Biochemist: Which surface of the target does this 91-residue minibinder cover? The target is a class II aldolase/adducin N-terminal domain-containing protein from Gemmatimonadota, or possibly one domain of it.

Target sequence: MAAPGAFAARREIVTVCRRLYERGLIAGPDGNVSVRIAPDRILVTPAGKSKVDVQGADLVELTLDGRPVRGSTRASSEVQMHLRIYQRRADVNAVVHAHPPTATGFSVAGESFAACILPEVIYQVGWVPLVPYATPGTEALADAFEPYLDDHDAFLMANHGATTVGTSLTIAHQRMESLEHSARIVLTARLLGRVNTLTPAQVEALVQARRRAKPGETYPGCPIP

Starting binder: GLDEIERRIRNTRIDEPATVRAFLQALRDAKPEDASEAALEQMIRLAYRVVRKFDPYVDPEEESDEMAALEEAFNLLDYIRDTLEAVRAAQ

Modelled complex:
Amino acid sequence: MAAPGAFAARREIVTVCRRLYERGLIAGPDGNVSVRIAPDRILVTPAGKSKVDVQGADLVELTLDGRPVRGSTRASSEVQMHLRIYQRRADVNAVVHAHPPTATGFSVAGESFAACILPEVIYQVGWVPLVPYATPGTEALADAFEPYLDDHDAFLMANHGATTVGTSLTIAHQRMESLEHSARIVLTARLLGRVNTLTPAQVEALVQARRRAKPGETYPGCPIP
Amino acid sequence: GLDEIERRIRNTRIDEPATVRAFLQALRDAKPEDASEAALEQMIRLAYRVVRKFDPYVDPEEESDEMAALEEAFNLLDYIRDTLEAVRAAQ
């Protein structure tokens, strides 16, 4: 899918920032969103601004090596994670990082919740790795993604939050919402004391349906323990 | 001059495309291509203020004349920013 123009990307980022805030997936200045607007260019949210208050004029244009293209507004302190993803994944045109409360709760517990339980999650993202903790805003955080970057579109981040990617911002945002929604469902099942799983054959059918629907797209499947 | 344009932007409700376009024209008439670094910095602040005052009146999910005017404002803002960067790079 082709990257949007800069003005369209500004509109999309503003919309998604507001939706993330309104759905409780971020608080205050937390989270960061970016879109690829050309092969070597991204737009990313600024440092230190509540996402409900972000406007198109606040967004920061960078080259993939992190150089500002226009203006002097400071990019998000976590921009190195976004840049690393774009450098490794030419198919990625959007990155969403947020602090979804339920999904992040699992990451604090040291678990990637069993996303391979719910058909929609299996189909949309497959299994979701738990990226080891690294100090936010450092290059070490970007480095921690390296083992997972080539194969995954959703990442839980230990003691921190979650990141999703997509060929469009719509897709990356939907994946973030699905991640939190599924974490809430799994939490409910655990509180009730039983988590019924799908059979290996049922999981494999979903995996194969996804691979047939979107051949050649990144998709890790869902390995069955 | 730019100080008068600034006073008008501060004191005018900017909620219609025609108002936006009038301010954009005033900034174009100040000739950013010939402006000093200081004047370009002021023009950027003014264009940015026009965008920020008008943005709340634009639905980002609908095609409209409000949307077109907002895009025109961003295009001018980007043009003036590019001009400033070119001036700084030549120093």

Structural biologist: It covers a target helix bearing Phe7, Arg10, Arg11 and Arg19, the stretch from Gln55 to Asp58, and the loop around Arg70. All structures and effects on binding here are computed rather than measured.

Biochemist: How does Phe74→Asp, in binder helix 4, change binding? The ring rests against target Phe7, Arg10, Gly56 and Ala57.

Structural biologist: It erodes predicted binding. The mutant cannot be placed reliably, so lost ring packing is only a plausible cause.

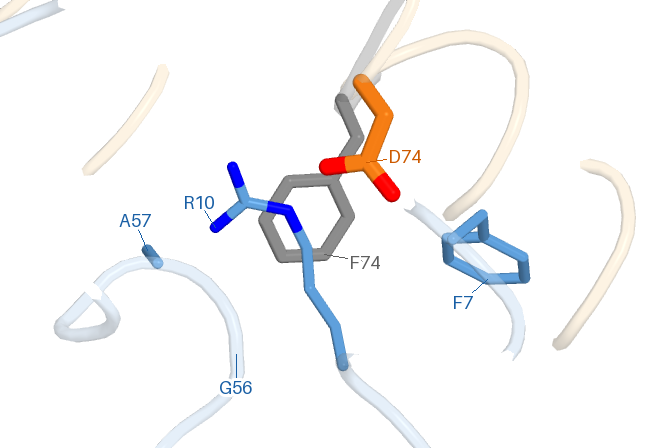
Phe74→Asp overlaid on the starting pose, with the old side chain gray, the new one orange, and target Phe7, Arg10, Gly56 and Ala57 blue. Here and below, any dashes link polar atoms that lie close in one sampled model; the text counts only contacts that most of the models share.

Biochemist: Binder Glu71, on the same helix, touches target Phe7. Is Glu71→Leu likely to be harmful?

Structural biologist: Yes, it is predicted to be. No dependable pose emerges, so contacts cannot explain why.

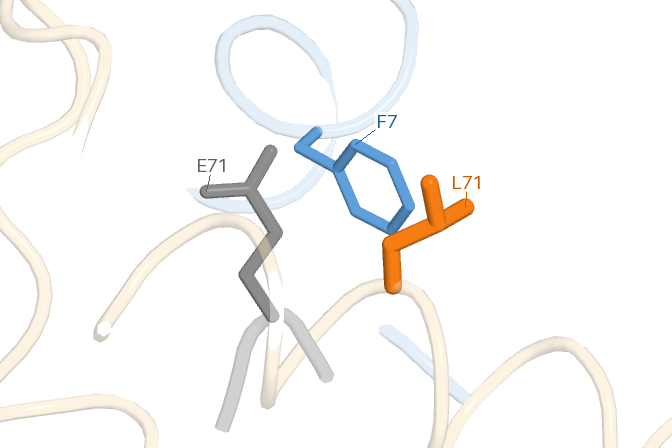
Glu71→Leu beside target Phe7.

Biochemist: Further along, binder Arg81 just grazes target Arg70 and Gly71. Does Arg81→Tyr damage binding?

Structural biologist: It doesn't; predicted binding improves greatly, making this the current lead. Tyrosine lies against Arg70 and hydrogen-bonds to the Gly71 backbone. Binder Tyr48 gains packing with target Gly71 and Ser72, and binder Arg52 bonds to target Ala57's backbone, though binder Asp78 stops packing against Arg70. A neutral ring probably suits that arginine better than another positive charge.

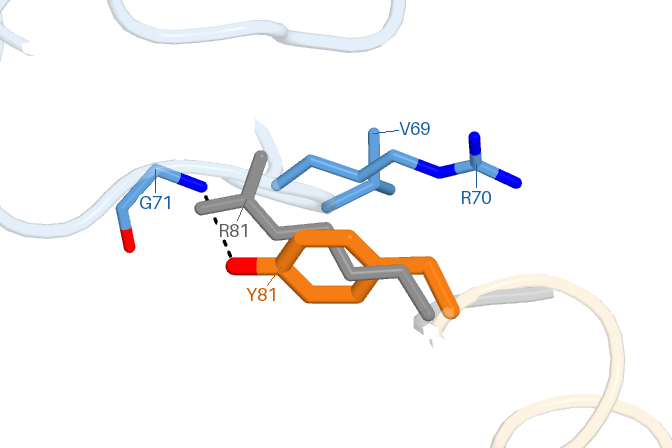
Arg81→Tyr near target Val69, Arg70 and Gly71, with the old binder overlaid on the new pose.

Biochemist: Binder Asp55, in helix 3, touches and hydrogen-bonds to target Gln55. How does binding shift, if at all, with Asp55→Glu?

Structural biologist: It shifts upward in the prediction, and the edit joins the current lead. Glutamate sits against target Gln55 and Gly56 and hydrogen-bonds to the backbone of Gly56 and Ala57. Its extra methylene likely supplies the reach.

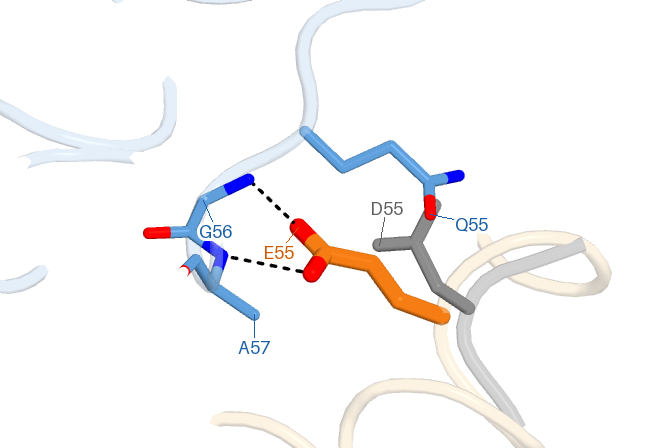
Asp55→Glu with target Gln55, Gly56 and Ala57.

Biochemist: Would one anticipate weaker binding from Glu55→Phe, replacing that backbone-bonded glutamate?

Structural biologist: Yes, much weaker binding is predicted. The ring contacts target Val14 and Gln55 but cannot make those hydrogen bonds, which apparently matter more.

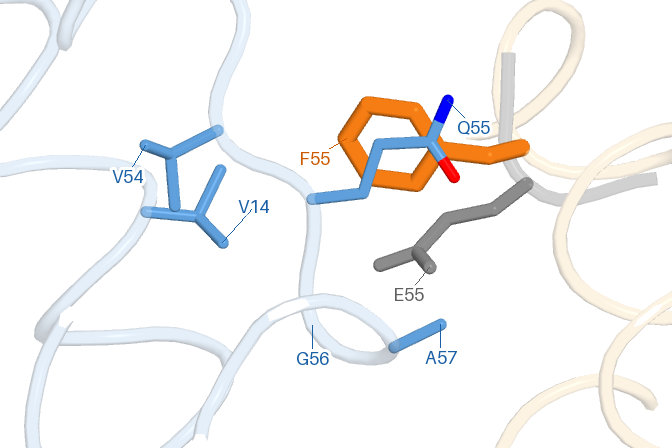
Glu55→Phe among target Val14, Val54, Gln55, Gly56 and Ala57.

Biochemist: Binder loop residue Glu61 touches target Thr15 and forms a salt bridge with Arg19. Tell me what Glu61→Leu does to affinity.

Structural biologist: It leaves predicted affinity about unchanged, so the current lead stands. Leucine keeps only the Thr15 contact, suggesting the bridge is dispensable.

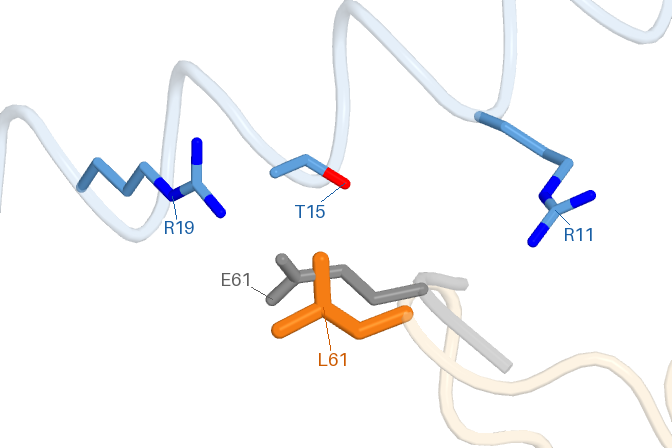
Glu61→Leu near target Arg11, Thr15 and Arg19.

Biochemist: Binder Tyr81 engages target Arg70 and Gly71. Briefly, how does Tyr81→Pro change binding?

Structural biologist: It erodes modelled binding. Proline still touches Arg70 but loses the Gly71 hydrogen bond. Binder Glu85 loses its salt bridge to Arg70, and binder Asp78 comes near the like-charged target Glu61. Proline may also distort the helix.

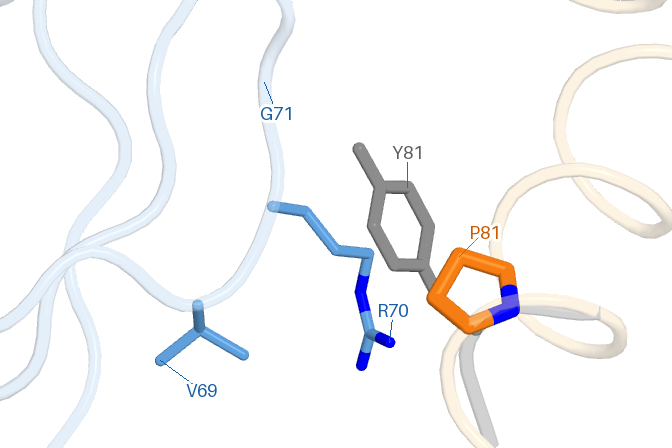
Tyr81→Pro beside target Val69, Arg70 and Gly71.

Biochemist: Binder Met67, in helix 4, nestles against target Phe7 and Arg11. Is Met67→Leu likely to hurt?

Structural biologist: No, it is predicted to be neutral and is not kept. Leucine touches both residues, so either hydrophobic side chain seems adequate. Binder Pro60 shifts its packing from target Val14 to Arg11.

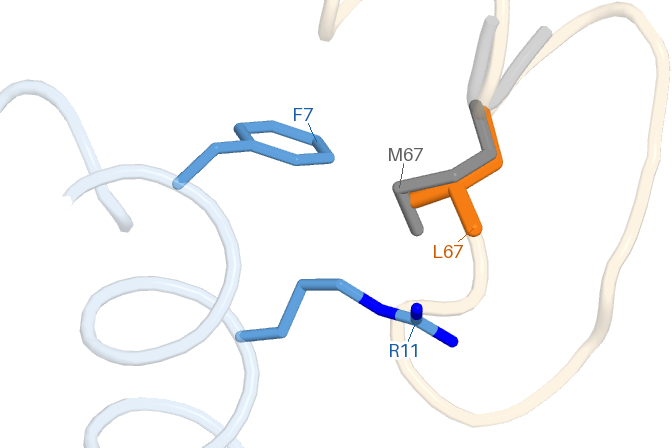
Met67→Leu with target Phe7 and Arg11.

Biochemist: Binder Asp82, also in helix 4, forms a salt bridge with target Arg70. Assess whether Asp82→Thr damages binding.

Structural biologist: It doesn't; computed binding is stable, and the current lead stays. Threonine hydrogen-bonds to Arg70, which may compensate for the lost bridge.

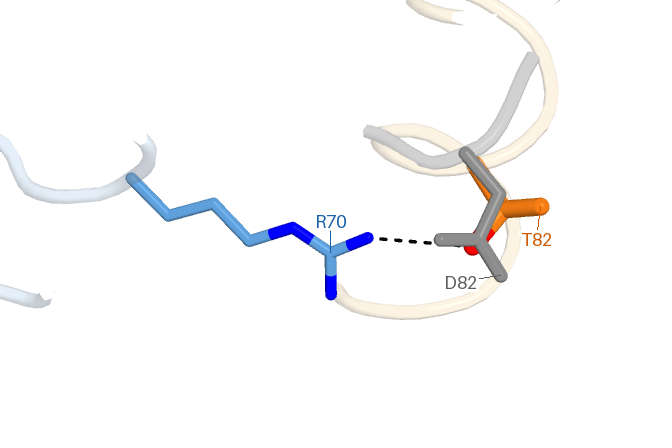
Asp82→Thr beside target Arg70.

Biochemist: How does binding shift with Tyr81→Arg, replacing the ring that meets target Arg70 and Gly71?

Structural biologist: It shifts sharply downward in the prediction. Arginine touches Arg70, bringing like charges together, and the Gly71 bond disappears. Binder Tyr48 lets go of target Gly71 and Ser72, bonding to the Ala57 backbone instead. Repulsion and a looser hold on the loop probably both contribute.

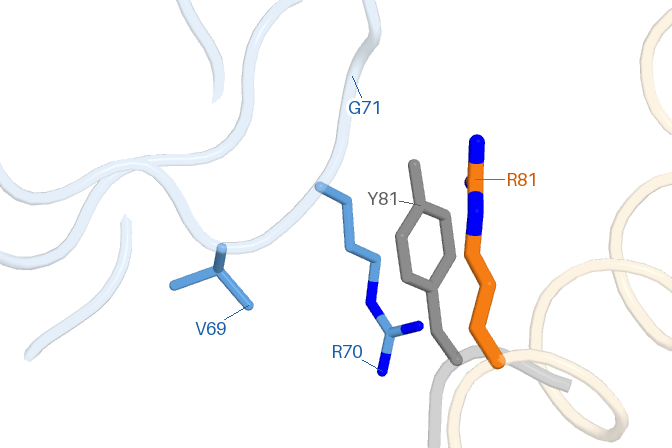
Tyr81→Arg with target Val69, Arg70 and Gly71.

Biochemist: The binder's own Arg10, in helix 1, has no lasting target contact. Would one anticipate weaker binding from Arg10→Asp?

Structural biologist: No, comparable binding is expected, and the edit is not carried forward. Aspartate makes no lasting contact either, presumably because it lies outside the interface.

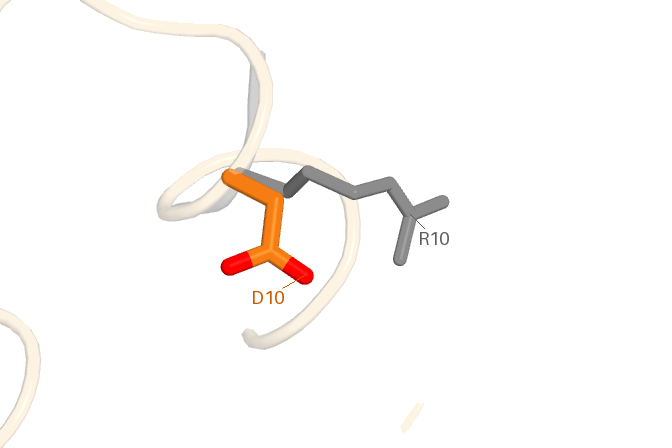
Arg10→Asp on the binder, with no target residue close enough to draw.

Biochemist: Back at binder Glu61, which meets target Thr15 and Arg19, what does Glu61→Tyr do to affinity?

Structural biologist: It leaves computed affinity much the same, so glutamate stays. Tyrosine leans on both residues, binder Pro60 reaches Thr15, and binder Glu62 gains a backbone hydrogen bond with target Arg11. The position appears tolerant.

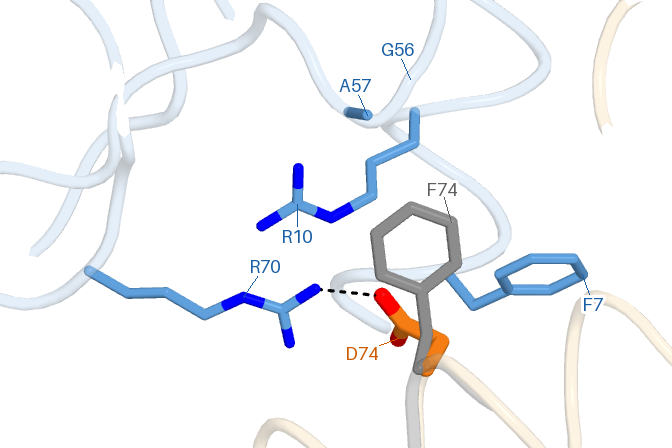
Glu61→Tyr among target Arg11, Thr15, Arg18, Arg19 and Glu22.

Biochemist: Binder Phe74 contacts target Phe7, Arg10, Gly56 and Ala57. How does Phe74→Asp change binding in the current lead?

Structural biologist: It severely erodes predicted binding. Aspartate still touches Phe7, forms salt bridges with target Arg10 and Arg70, and makes a backbone hydrogen bond with Arg70. But the Gly56 and Ala57 contacts go, as does binder Glu85's bridge to Arg70. Charge pairing seems a poor substitute for the ring's bulk.

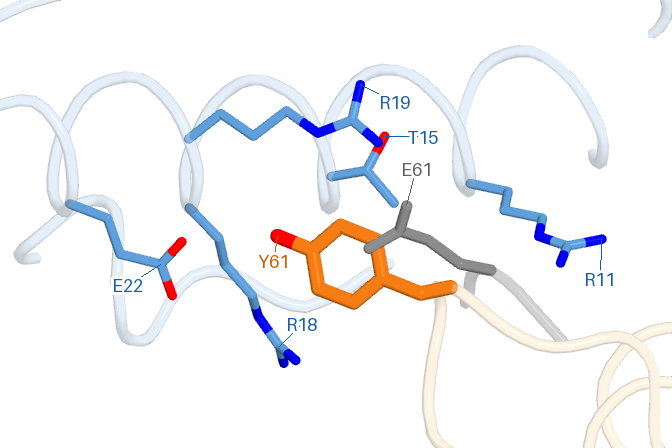
Phe74→Asp with target Phe7, Arg10, Gly56, Ala57 and Arg70.

Biochemist: Binder loop residue Glu63 forms a salt bridge with target Arg11. Is Glu63→Lys likely to be harmful?

Structural biologist: No, the prediction is neutral, and the current lead holds. Lysine finds no steady partner, so that bridge probably contributes little.

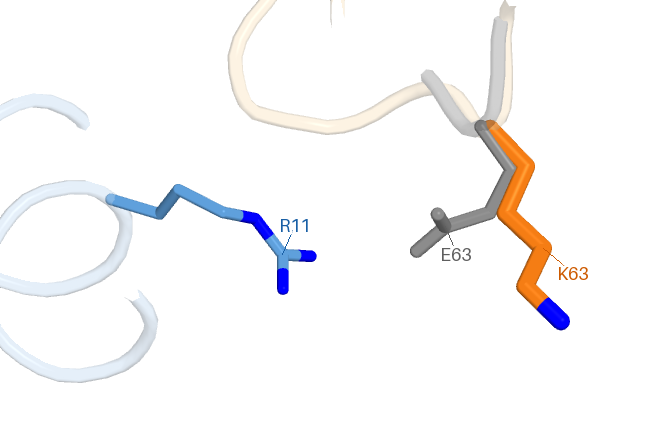
Glu63→Lys near target Arg11.

Biochemist: Binder Glu85, in helix 4, pairs with target Arg70. Does Glu85→Asp damage binding?

Structural biologist: It doesn't; modelled binding is stable, and glutamate remains. The shorter acid retains the salt bridge, which likely explains the tolerance.

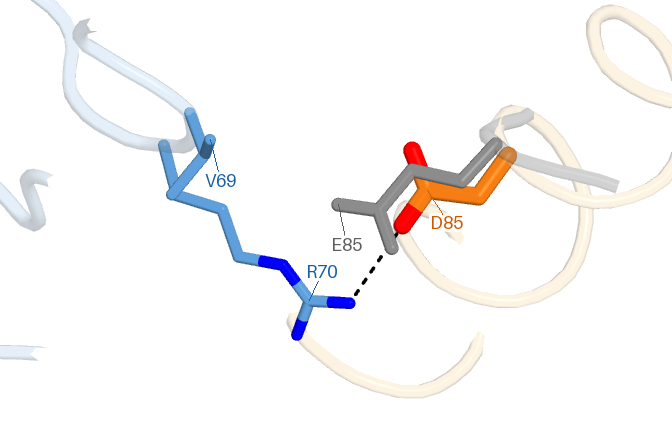
Glu85→Asp beside target Val69 and Arg70.

Biochemist: How does binding shift with Phe74→Glu, replacing the ring against target Phe7, Arg10, Gly56 and Ala57?

Structural biologist: It is predicted to fall steeply. Glutamate touches Phe7 and forms salt bridges with target Arg10 and Arg11, but misses Gly56 and Ala57. Binder Tyr48 loses its packing with target Gly71 and Ser72, and binder Pro60 its backbone bond to Arg11. Again, ring packing appears to outweigh added salt bridges.

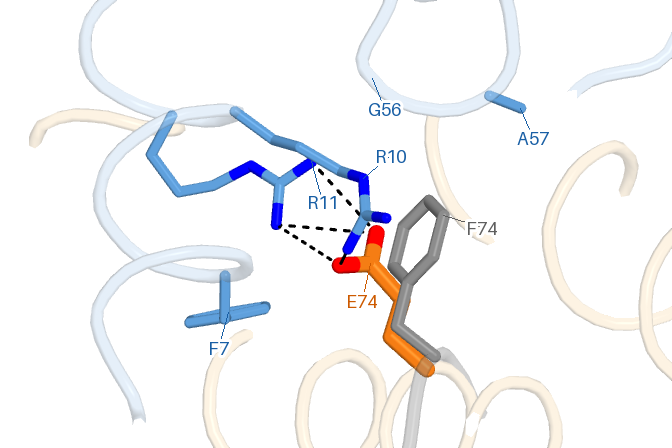
Phe74→Glu among target Phe7, Arg10, Arg11, Gly56 and Ala57.

Biochemist: Which design comes out best overall?

Structural biologist: The one carrying Asp55→Glu + Arg81→Tyr, predicted to bind far better than the start, with a confidently modelled interface.

Its sequence: GLDEIERRIRNTRIDEPATVRAFLQALRDAKPEDASEAALEQMIRLAYRVVRKFEPYVDPEEESDEMAALEEAFNLLDYIYDTLEAVRAAQ

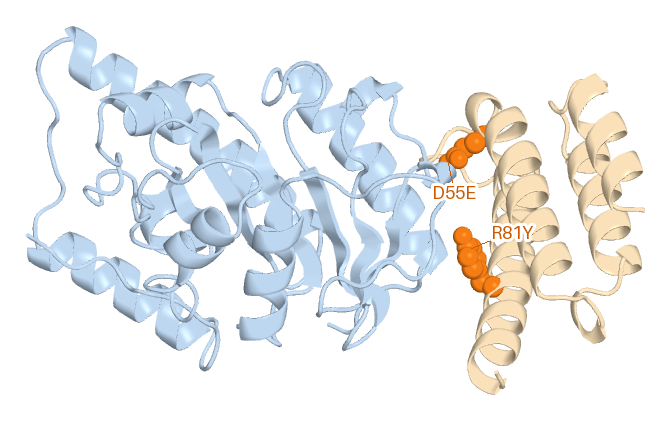
The final complex, with the target pale blue, the binder pale orange, and Asp55→Glu + Arg81→Tyr as orange spheres.

Biochemist: So what does this target want from a binder?

Structural biologist: The predictions favor binder Phe74 against target Phe7, Arg10, Gly56 and Ala57; a hydrogen-bonding aromatic, Tyr81, at target Arg70 and Gly71; and an acid long enough, Glu55, to reach the target backbone at Gly56 and Ala57. Binder Tyr48 and Arg52 add contacts, though no mutant tests them. Binder positions 61, 63, 67, 82 and 85 tolerate the substitutions tried.

They disfavor acids at binder position 74, arginine or proline at 81, phenylalanine at 55 and, for unclear reasons, leucine at 71. Despite this surface's many arginines, they favor well-placed rings and backbone hydrogen bonds over extra salt bridges.